Researcher: The target is a (2Fe-2S) ferredoxin from Pseudomonadota, possibly one domain of it, and the binder is a nanobody.

Target sequence: MTYHINVIDHEGSPHKIEATVGFSIMEIIRDAGLDIEAICGGCCACATCHCYVDENWLEKISKADDDEESMLDQAMDIKKNSRLSCQIPFTEELNGITLTLAPKF

Starting nanobody: QVQLVETGGGLVQPGGSLKLSCAASGSVYGFYRAGWYRQAPGKQRELVATMLGKDFAYSEDSVKGRFTISRDNAKNTVYLQMNSLKPEDTAVYYCNARVIAEGYEDYWGQGTQVTVSS

How does the starting design sit?

Modeller: Every structure here is modelled, so each effect on binding is a prediction, not a measurement. Numbering runs sequentially along each chain, with no antibody scheme. CDR1 places Tyr32 and Arg33 by the target's Phe23 to Glu27 stretch. CDR2, including Leu52 and Phe56, covers target loops around Gly22 and Pro89. CDR3, including Arg98 and Tyr104, spans the target's Arg30 helix and Gly41 loop. Mutations are always in the nanobody, each mutant made from the baseline, the best design so far.

Researcher: Take leucine 52 to valine, tyrosine 58 to glutamate and tyrosine 104 to phenylalanine. Leu52 touches target Ser24 and Pro89, and Tyr58 touches Val21. Tyr104 lies against Arg30, Cys40 and Gly41 and hydrogen-bonds to the Ile39 backbone. Does this undermine the baseline?

Modeller: Yes, severely, in the prediction. No reliable pose emerges. Shortening Leu52 or putting a charge beside the target's nonpolar Val21 could be responsible.

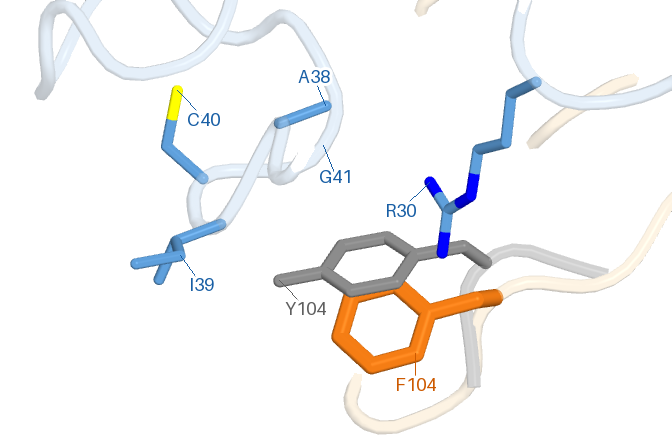
Tyrosine 104 to phenylalanine near target Arg30, Ile39 and Gly41, with old side chains gray, new ones orange and target residues blue. Here and below, any dashes link polar atoms that lie close in one sampled model; the text goes by what most predictions agree on, which may be fewer bonds.

Researcher: Arg98 forms salt bridges with target Glu27 and Asp31. Does arginine 98 to phenylalanine, with tyrosine 104 to phenylalanine, improve or spoil binding?

Modeller: It is predicted to spoil it badly, leaving the placement uncertain. A neutral ring cannot replace the charge facing those two acids, a likely cost.

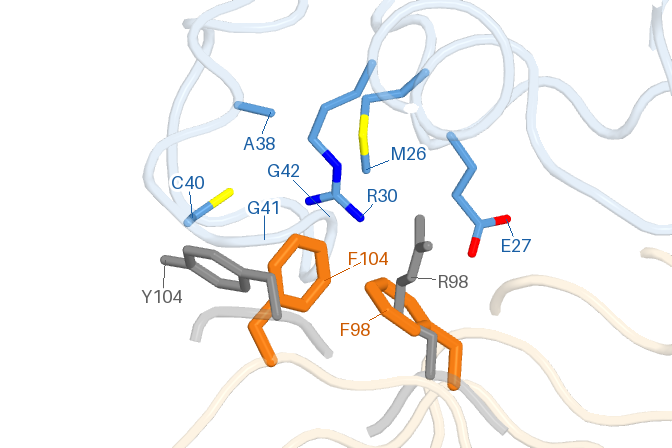
Arginine 98 and tyrosine 104 to phenylalanine, with target Glu27, Arg30 and Gly41.

Researcher: Arg33 rests on target Phe23 and pairs with Glu27, while Phe56 covers Pro89 and Thr91. Say whether arginine 33 to glutamine, phenylalanine 56 to leucine and tyrosine 58 to leucine, beside Val21, raise binding.

Modeller: They don't; predicted binding falls steeply, with no trustworthy pose. A salt bridge and two flat aromatic surfaces go at once, and any could matter.

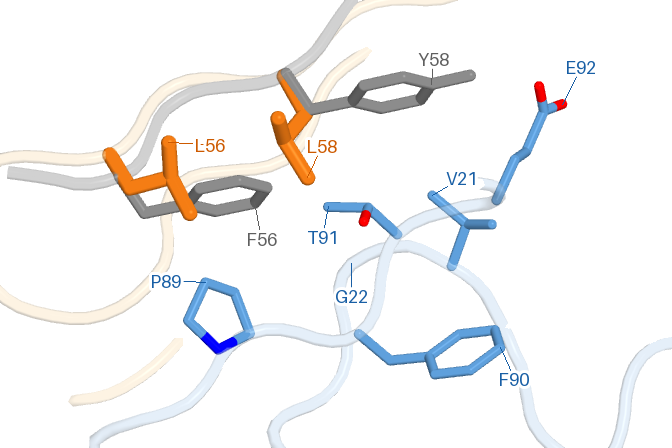
Phenylalanine 56 and tyrosine 58 to leucine, with target Val21, Pro89 and Thr91.

Researcher: Tyr32 contacts target Ser24, Met26, Glu27, Gly42 and Cys86, hydrogen-bonding to Ser24 and the Cys86 backbone. Which way do tyrosine 32 to leucine, arginine 98 to glutamine and tyrosine 104 to phenylalanine push binding?

Modeller: Far downward, as modelled, and the pose is unresolved. Leucine lacks tyrosine's reach and hydroxyl, and glutamine has no charge for the target's acids, so both are suspects.

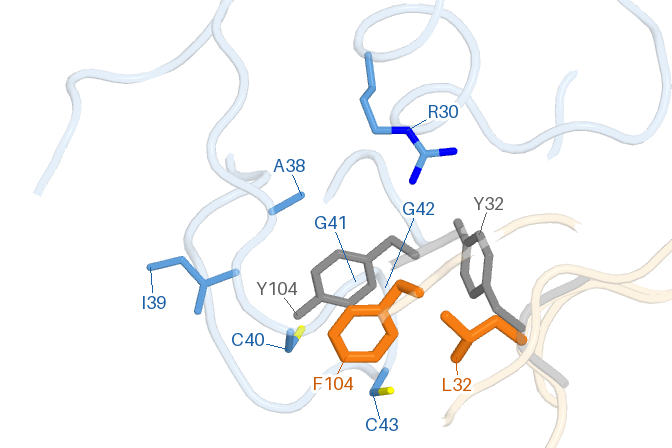
Tyrosine 32 to leucine and tyrosine 104 to phenylalanine, with target Arg30, Gly41 and Gly42.

Researcher: Thr50 sits against target Gly22, and Lys54 pairs with Asp67. Do threonine 50 to leucine, lysine 54 to arginine and arginine 33 to phenylalanine undermine the baseline?

Modeller: Yes, heavily; the prediction finds no convincing pose. Position 54 stays positive, so I suspect the loss of Arg33's bridge to target Glu27, or crowding at Gly22.

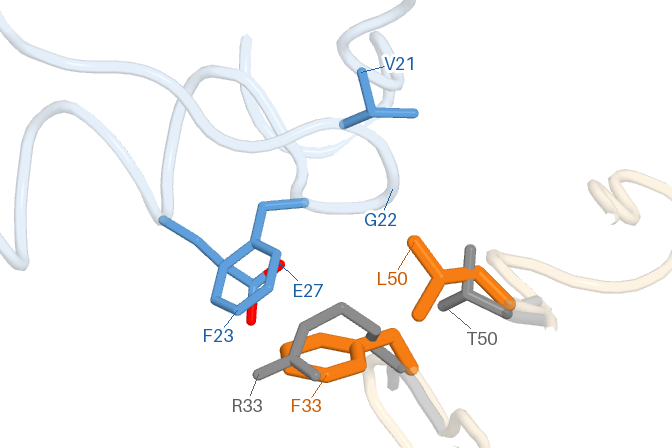
Arginine 33 to phenylalanine and threonine 50 to leucine, with target Gly22, Phe23 and Glu27.

Researcher: Tyr29 has no consistent target contact. Does tyrosine 29 to serine improve or spoil binding, alongside tyrosine 58 to histidine by target Val21 and tyrosine 104 to phenylalanine by Arg30?

Modeller: The set improves predicted binding, and all three enter the baseline. Ser29 and His58 make no lasting contact. Phe104 gives up the bond to target Ile39 and lies against Met26, Arg30 and Gly41, while Arg98 comes near the like-charged Arg30. A nonpolar ring may suit the methionine, though its contribution isn't isolated. The earlier losses with Phe104 probably reflect the accompanying mutations.

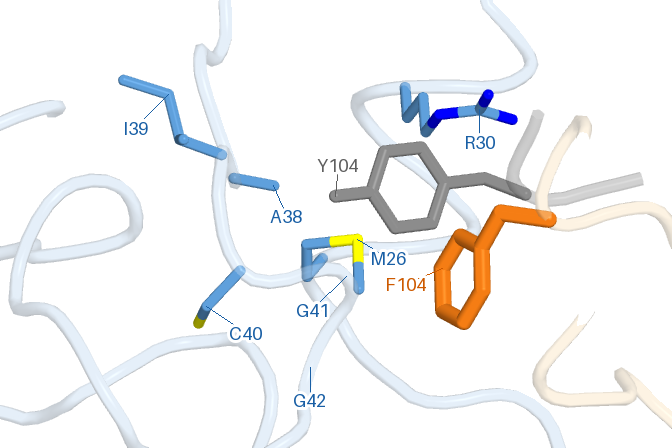
Tyrosine 104 to phenylalanine, with target Met26, Arg30, Ile39 and Gly41.

Researcher: Phe56 now touches target Ser62 and Pro89, while Tyr32 and Arg33 keep their partners. Say whether tyrosine 32 to phenylalanine, arginine 33 to histidine and phenylalanine 56 to leucine raise binding.

Modeller: They don't; expected binding drops sharply, without a dependable pose. Phenylalanine has no hydroxyl for hydrogen bonding, and histidine, short and mostly neutral, is probably a poor partner for target Glu27.

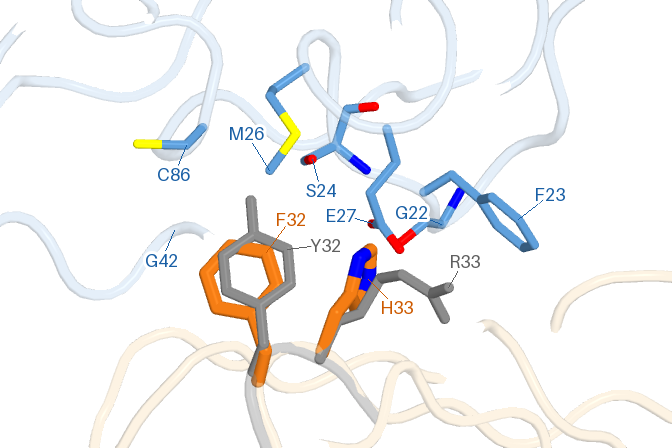
Tyrosine 32 to phenylalanine and arginine 33 to histidine, with target Ser24, Glu27 and Cys86.

Researcher: Leu52 contacts target Ser24, Gln87 and Pro89, and Phe104 covers Met26, Arg30 and Gly41. Where do leucine 52 to isoleucine and phenylalanine 104 to serine push binding?

Modeller: Downward, in the model. Ile52 keeps target Ser24 and Pro89 and trades Gln87 for Phe23. Ser104 holds nothing steadily, and Tyr32 stops packing against target Cys86. Losing the ring's broad surface seems the likelier cost.

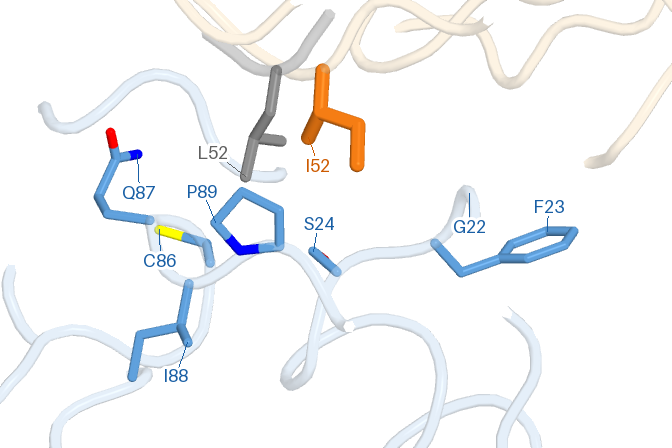
Leucine 52 to isoleucine, with target Phe23, Ser24, Gln87 and Pro89.

Researcher: Gly103 hydrogen-bonds through its backbone to target Arg30. Does glycine 103 to glutamine, with arginine 33 to tyrosine beside Phe23 and Glu27, undermine the baseline?

Modeller: Yes, predicted binding is far poorer, and no pose is credible. Tyrosine could stack on target Phe23 but cannot form a salt bridge with Glu27, which may be the trouble.

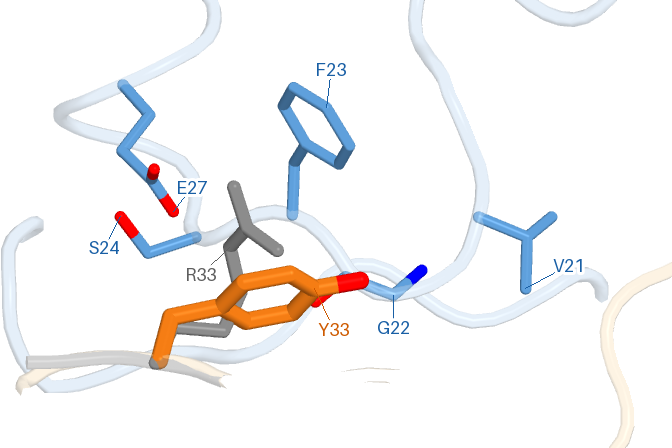
Arginine 33 to tyrosine, with target Phe23, Ser24 and Glu27.

Researcher: Both arginines pair with target Glu27, and Leu52 rests by Pro89. Do arginine 33 to valine, leucine 52 to tyrosine and arginine 98 to methionine improve or spoil binding?

Modeller: They are expected to spoil it greatly; the nanobody finds no settled position. Target Glu27 and Asp31 lose their positive partners, and tyrosine may overfill the leucine's space.

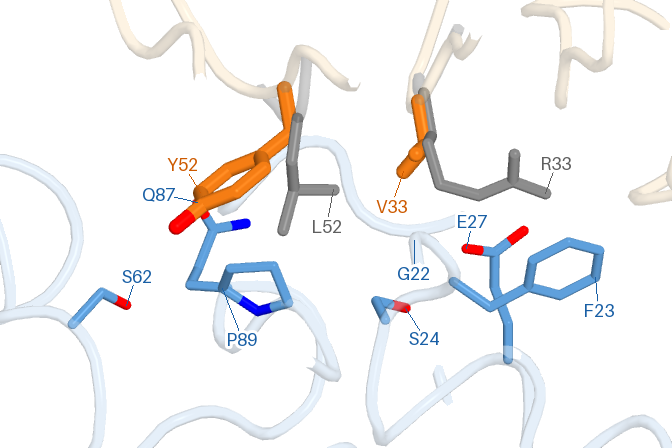
Leucine 52 to tyrosine and arginine 33 to valine, with target Ser24, Glu27 and Pro89.

Researcher: Asp106 touches target Phe23 and sits near the like-charged Glu27. Say whether aspartate 106 to asparagine raises binding, together with arginine 98 to lysine and phenylalanine 104 to methionine.

Modeller: It doesn't; the combination lowers predicted binding. Lys98 bridges to target Glu27 but not Asp31, Met104 touches only Cys43, and Asn106 loses contact. Tyr32 also packs less, losing Ser24 and Met26. Arginine's broad charged tip probably spans two acids better than lysine's single amine.

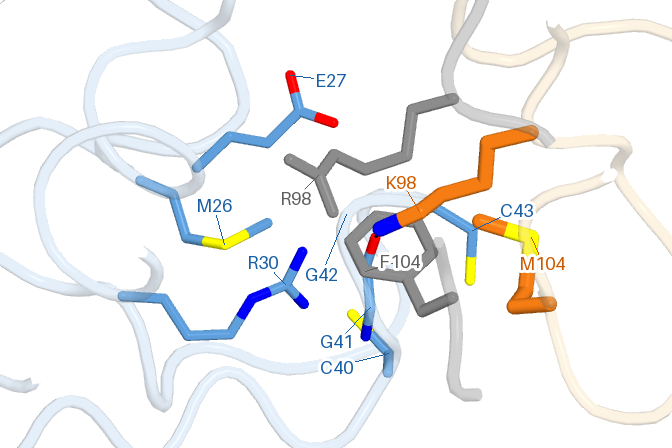
Arginine 98 to lysine and phenylalanine 104 to methionine, with target Glu27, Arg30 and Cys43.

Researcher: Tyr32 and Phe104 both touch target Met26. In which direction do tyrosine 32 to lysine, phenylalanine 104 to proline and aspartate 106 to asparagine push binding?

Modeller: Steeply downward, by prediction, with no reliable pose. Lysine may bury a charge where the ring fits, and proline could distort CDR3.

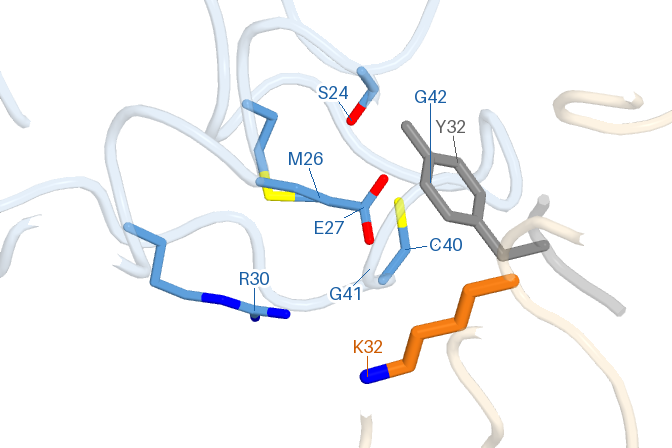
Tyrosine 32 to lysine, with target Ser24, Met26 and Glu27.

Researcher: Tyr32 and Leu52 both touch target Ser24, and Phe104 lies by Arg30. Do tyrosine 32 to phenylalanine, leucine 52 to threonine and phenylalanine 104 to tyrosine undermine the baseline?

Modeller: Yes, greatly, in the model, and the pose is in doubt. Tyr104 is compatible with the starting pose, so suspicion falls on the missing hydroxyl at 32 or the smaller, polar residue at 52.

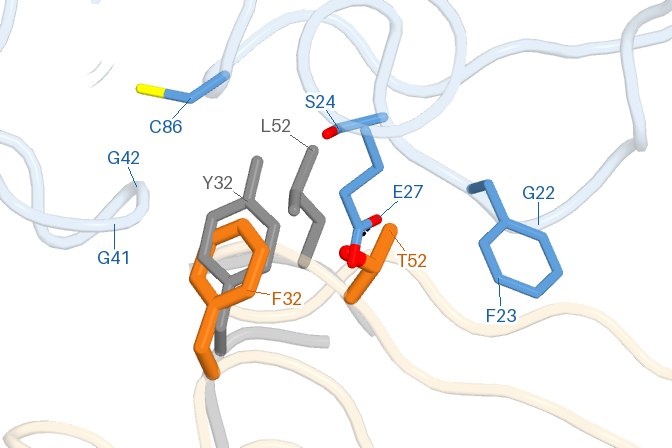
Tyrosine 32 to phenylalanine and leucine 52 to threonine, with target Ser24 and Cys86.

Researcher: Gly53 has no regular contact, and Lys54 forms a salt bridge with target Asp67. Do glycine 53 to serine and lysine 54 to serine improve or spoil binding?

Modeller: They improve computed binding, and both join the baseline. Neither serine holds the target, so that bridge appears dispensable. Elsewhere, His58 reaches target Gly22 and Phe104 reaches Glu27. Arg98 packs less on Glu27 but keeps its bridges, and two repulsions ease: Arg98 with target Arg30, and Asp106 with target Glu27. The benefit may be indirect, through how the loops settle.

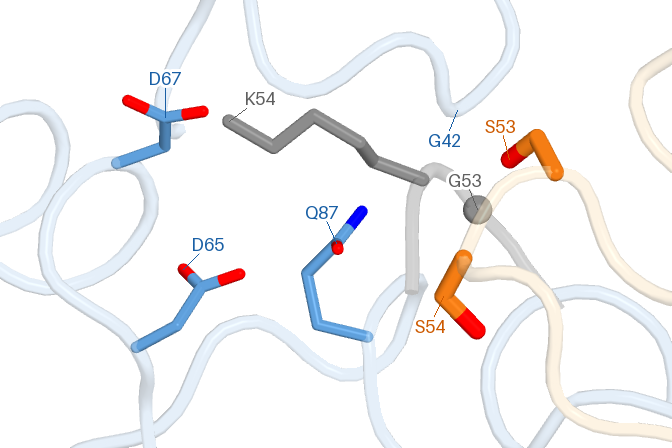
Glycine 53 and lysine 54 to serine, with target Asp65, Asp67 and Gln87.

Researcher: Tyr32 and Arg33 still meet target Glu27, and Ser54 is free. Say whether tyrosine 32 to glutamine, arginine 33 to lysine and serine 54 to histidine raise binding.

Modeller: They don't; modelled binding is far weaker, with no clear placement. Keeping a charge at 33 and a hydrogen-bonding group at 32 isn't enough here, perhaps because shape matters too.

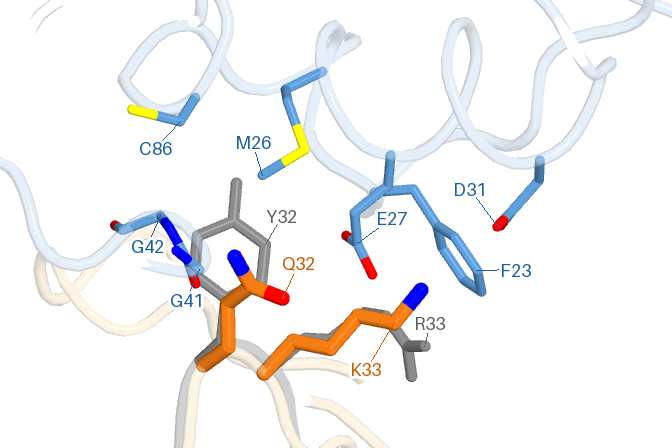
Tyrosine 32 to glutamine and arginine 33 to lysine, with target Phe23, Glu27 and Cys86.

Researcher: Thr50 now hydrogen-bonds to the target's Gly22 backbone, Phe56 covers Pro89 and Thr91, and Ile100 touches Cys43. Which way do threonine 50 to isoleucine, phenylalanine 56 to glycine and isoleucine 100 to leucine push binding?

Modeller: A long way down, the model says, and it offers no firm pose. Losing threonine's hydroxyl and the whole ring over the proline probably matters more than the conservative change at 100.

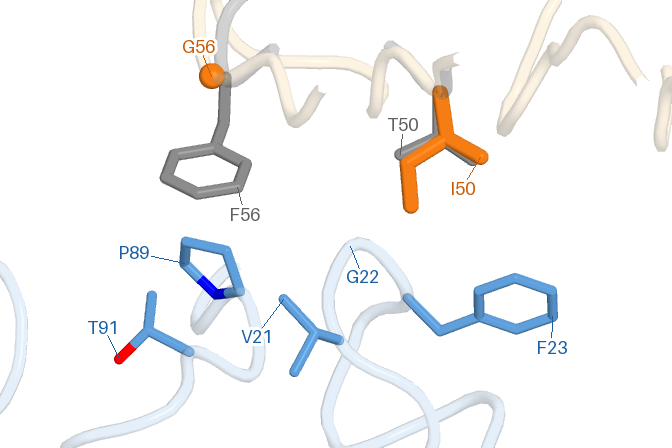
Threonine 50 to isoleucine and phenylalanine 56 to glycine, with target Gly22, Pro89 and Thr91.

Researcher: Leu52 touches target Ser24 and Pro89, Arg98 bridges Glu27 and Asp31, and Gly103 grazes Arg30. Do leucine 52 to alanine, arginine 98 to lysine and glycine 103 to leucine undermine the baseline?

Modeller: Yes, predicted binding declines. The pose shifts, with Ala52 on target Gly22 and Pro89, and Leu103 making no steady contact. Lys98 loses both bridges, bonding to the Gly41 backbone near the like-charged Arg30. Tyr32 loses target Met26 and Gly42, while Arg33, Thr50 and Phe56 gain contacts at Val21 or Gly22. Those gains apparently don't repay the weakened centre.

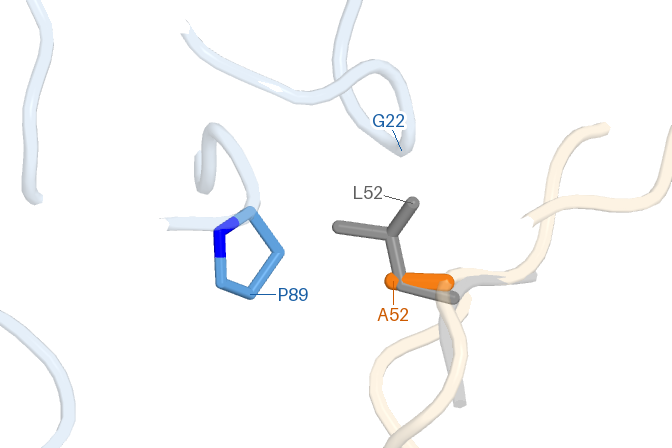
Leucine 52 to alanine, with target Gly22 and Pro89.

Researcher: Tyr32, Arg33 and Leu52 surround the target's Phe23 and Ser24. Do tyrosine 32 to proline, arginine 33 to isoleucine and leucine 52 to tyrosine improve or spoil binding?

Modeller: They spoil it severely in the prediction, leaving no believable pose. CDR1 gives up its side-chain hydrogen bonding and its salt bridge together, a plausible cause.

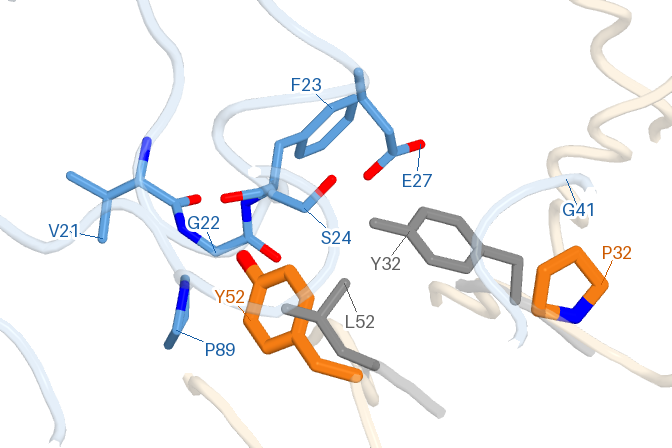
Tyrosine 32 to proline and leucine 52 to tyrosine, with target Ser24, Glu27 and Pro89.

Researcher: Val99 and Ala101 have no stable contacts, and Gly103 only brushes target Arg30. Say whether valine 99 to isoleucine, alanine 101 to glycine and glycine 103 to threonine raise binding.

Modeller: They do, as predicted, and all three are kept. Ile99 just reaches target Gly41, and Gly101 forms a backbone-to-backbone hydrogen bond with it. Thr103 nestles against Met26 and Gly41 and hydrogen-bonds to Arg30, although Phe104 loses Glu27. Glycine may let the loops approach closely, while threonine offers both a methyl and a hydroxyl. Their shares can't be separated.

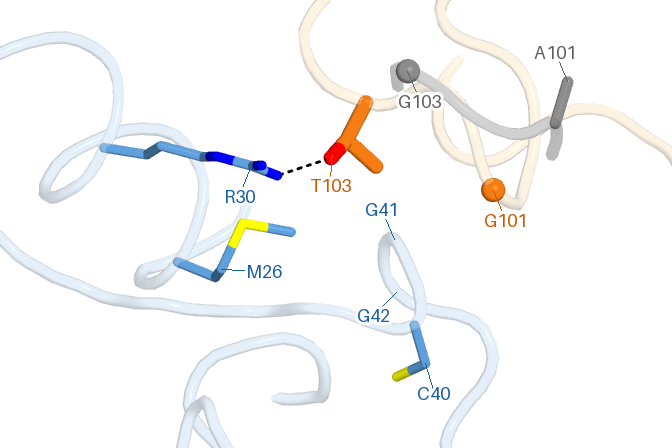
Glycine 103 to threonine and alanine 101 to glycine, with target Met26, Arg30 and Gly41.

Researcher: Which design is best overall?

Modeller: That one, with far better predicted binding than the start, though confidence in its interface is only moderate. It carries Ser29, Ser53, Ser54, His58, Ile99, Gly101, Thr103 and Phe104.

Final nanobody: QVQLVETGGGLVQPGGSLKLSCAASGSVSGFYRAGWYRQAPGKQRELVATMLSSDFAHSEDSVKGRFTISRDNAKNTVYLQMNSLKPEDTAVYYCNARIIGETFEDYWGQGTQVTVSS

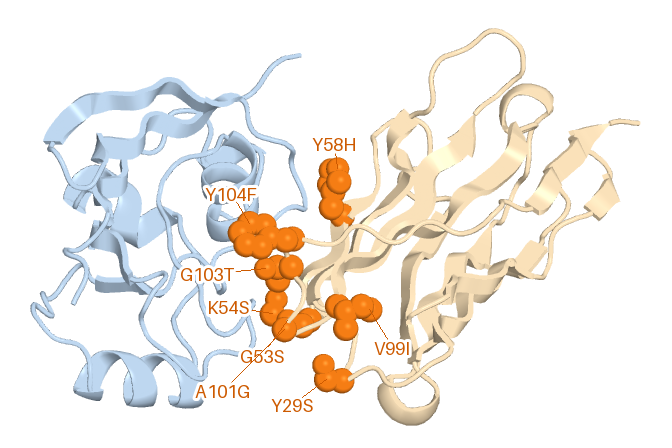
The whole final complex, with the target pale blue, the nanobody pale orange and side chains that differ from the start as orange spheres.

Researcher: What does this target want from a binder?

Modeller: The predictions favor a tyrosine at binder position 32, packing against target Ser24, Met26, Glu27 and Gly42 and hydrogen-bonding to Ser24 and Cys86. They favor arginines at 33 and 98 for the target's acidic Glu27 and Asp31. In CDR2, they favor a small hydroxyl side chain at 50 for target Gly22, and leucine at 52 with an aromatic ring at 56 over Pro89. In CDR3, they favor isoleucine at 100 against target Cys43, glycine at 101 beside Gly41, threonine at 103 between Met26 and Arg30, and phenylalanine at 104 against Arg30.

They weigh against removing Tyr32's ring or hydroxyl, replacing either arginine even with lysine, reshaping Leu52 or losing the ring at 56 or 104. Since every mutant changes several residues, these preferences are inferences. The predicted gains come from adjusting the edges of the interface while that core stays intact.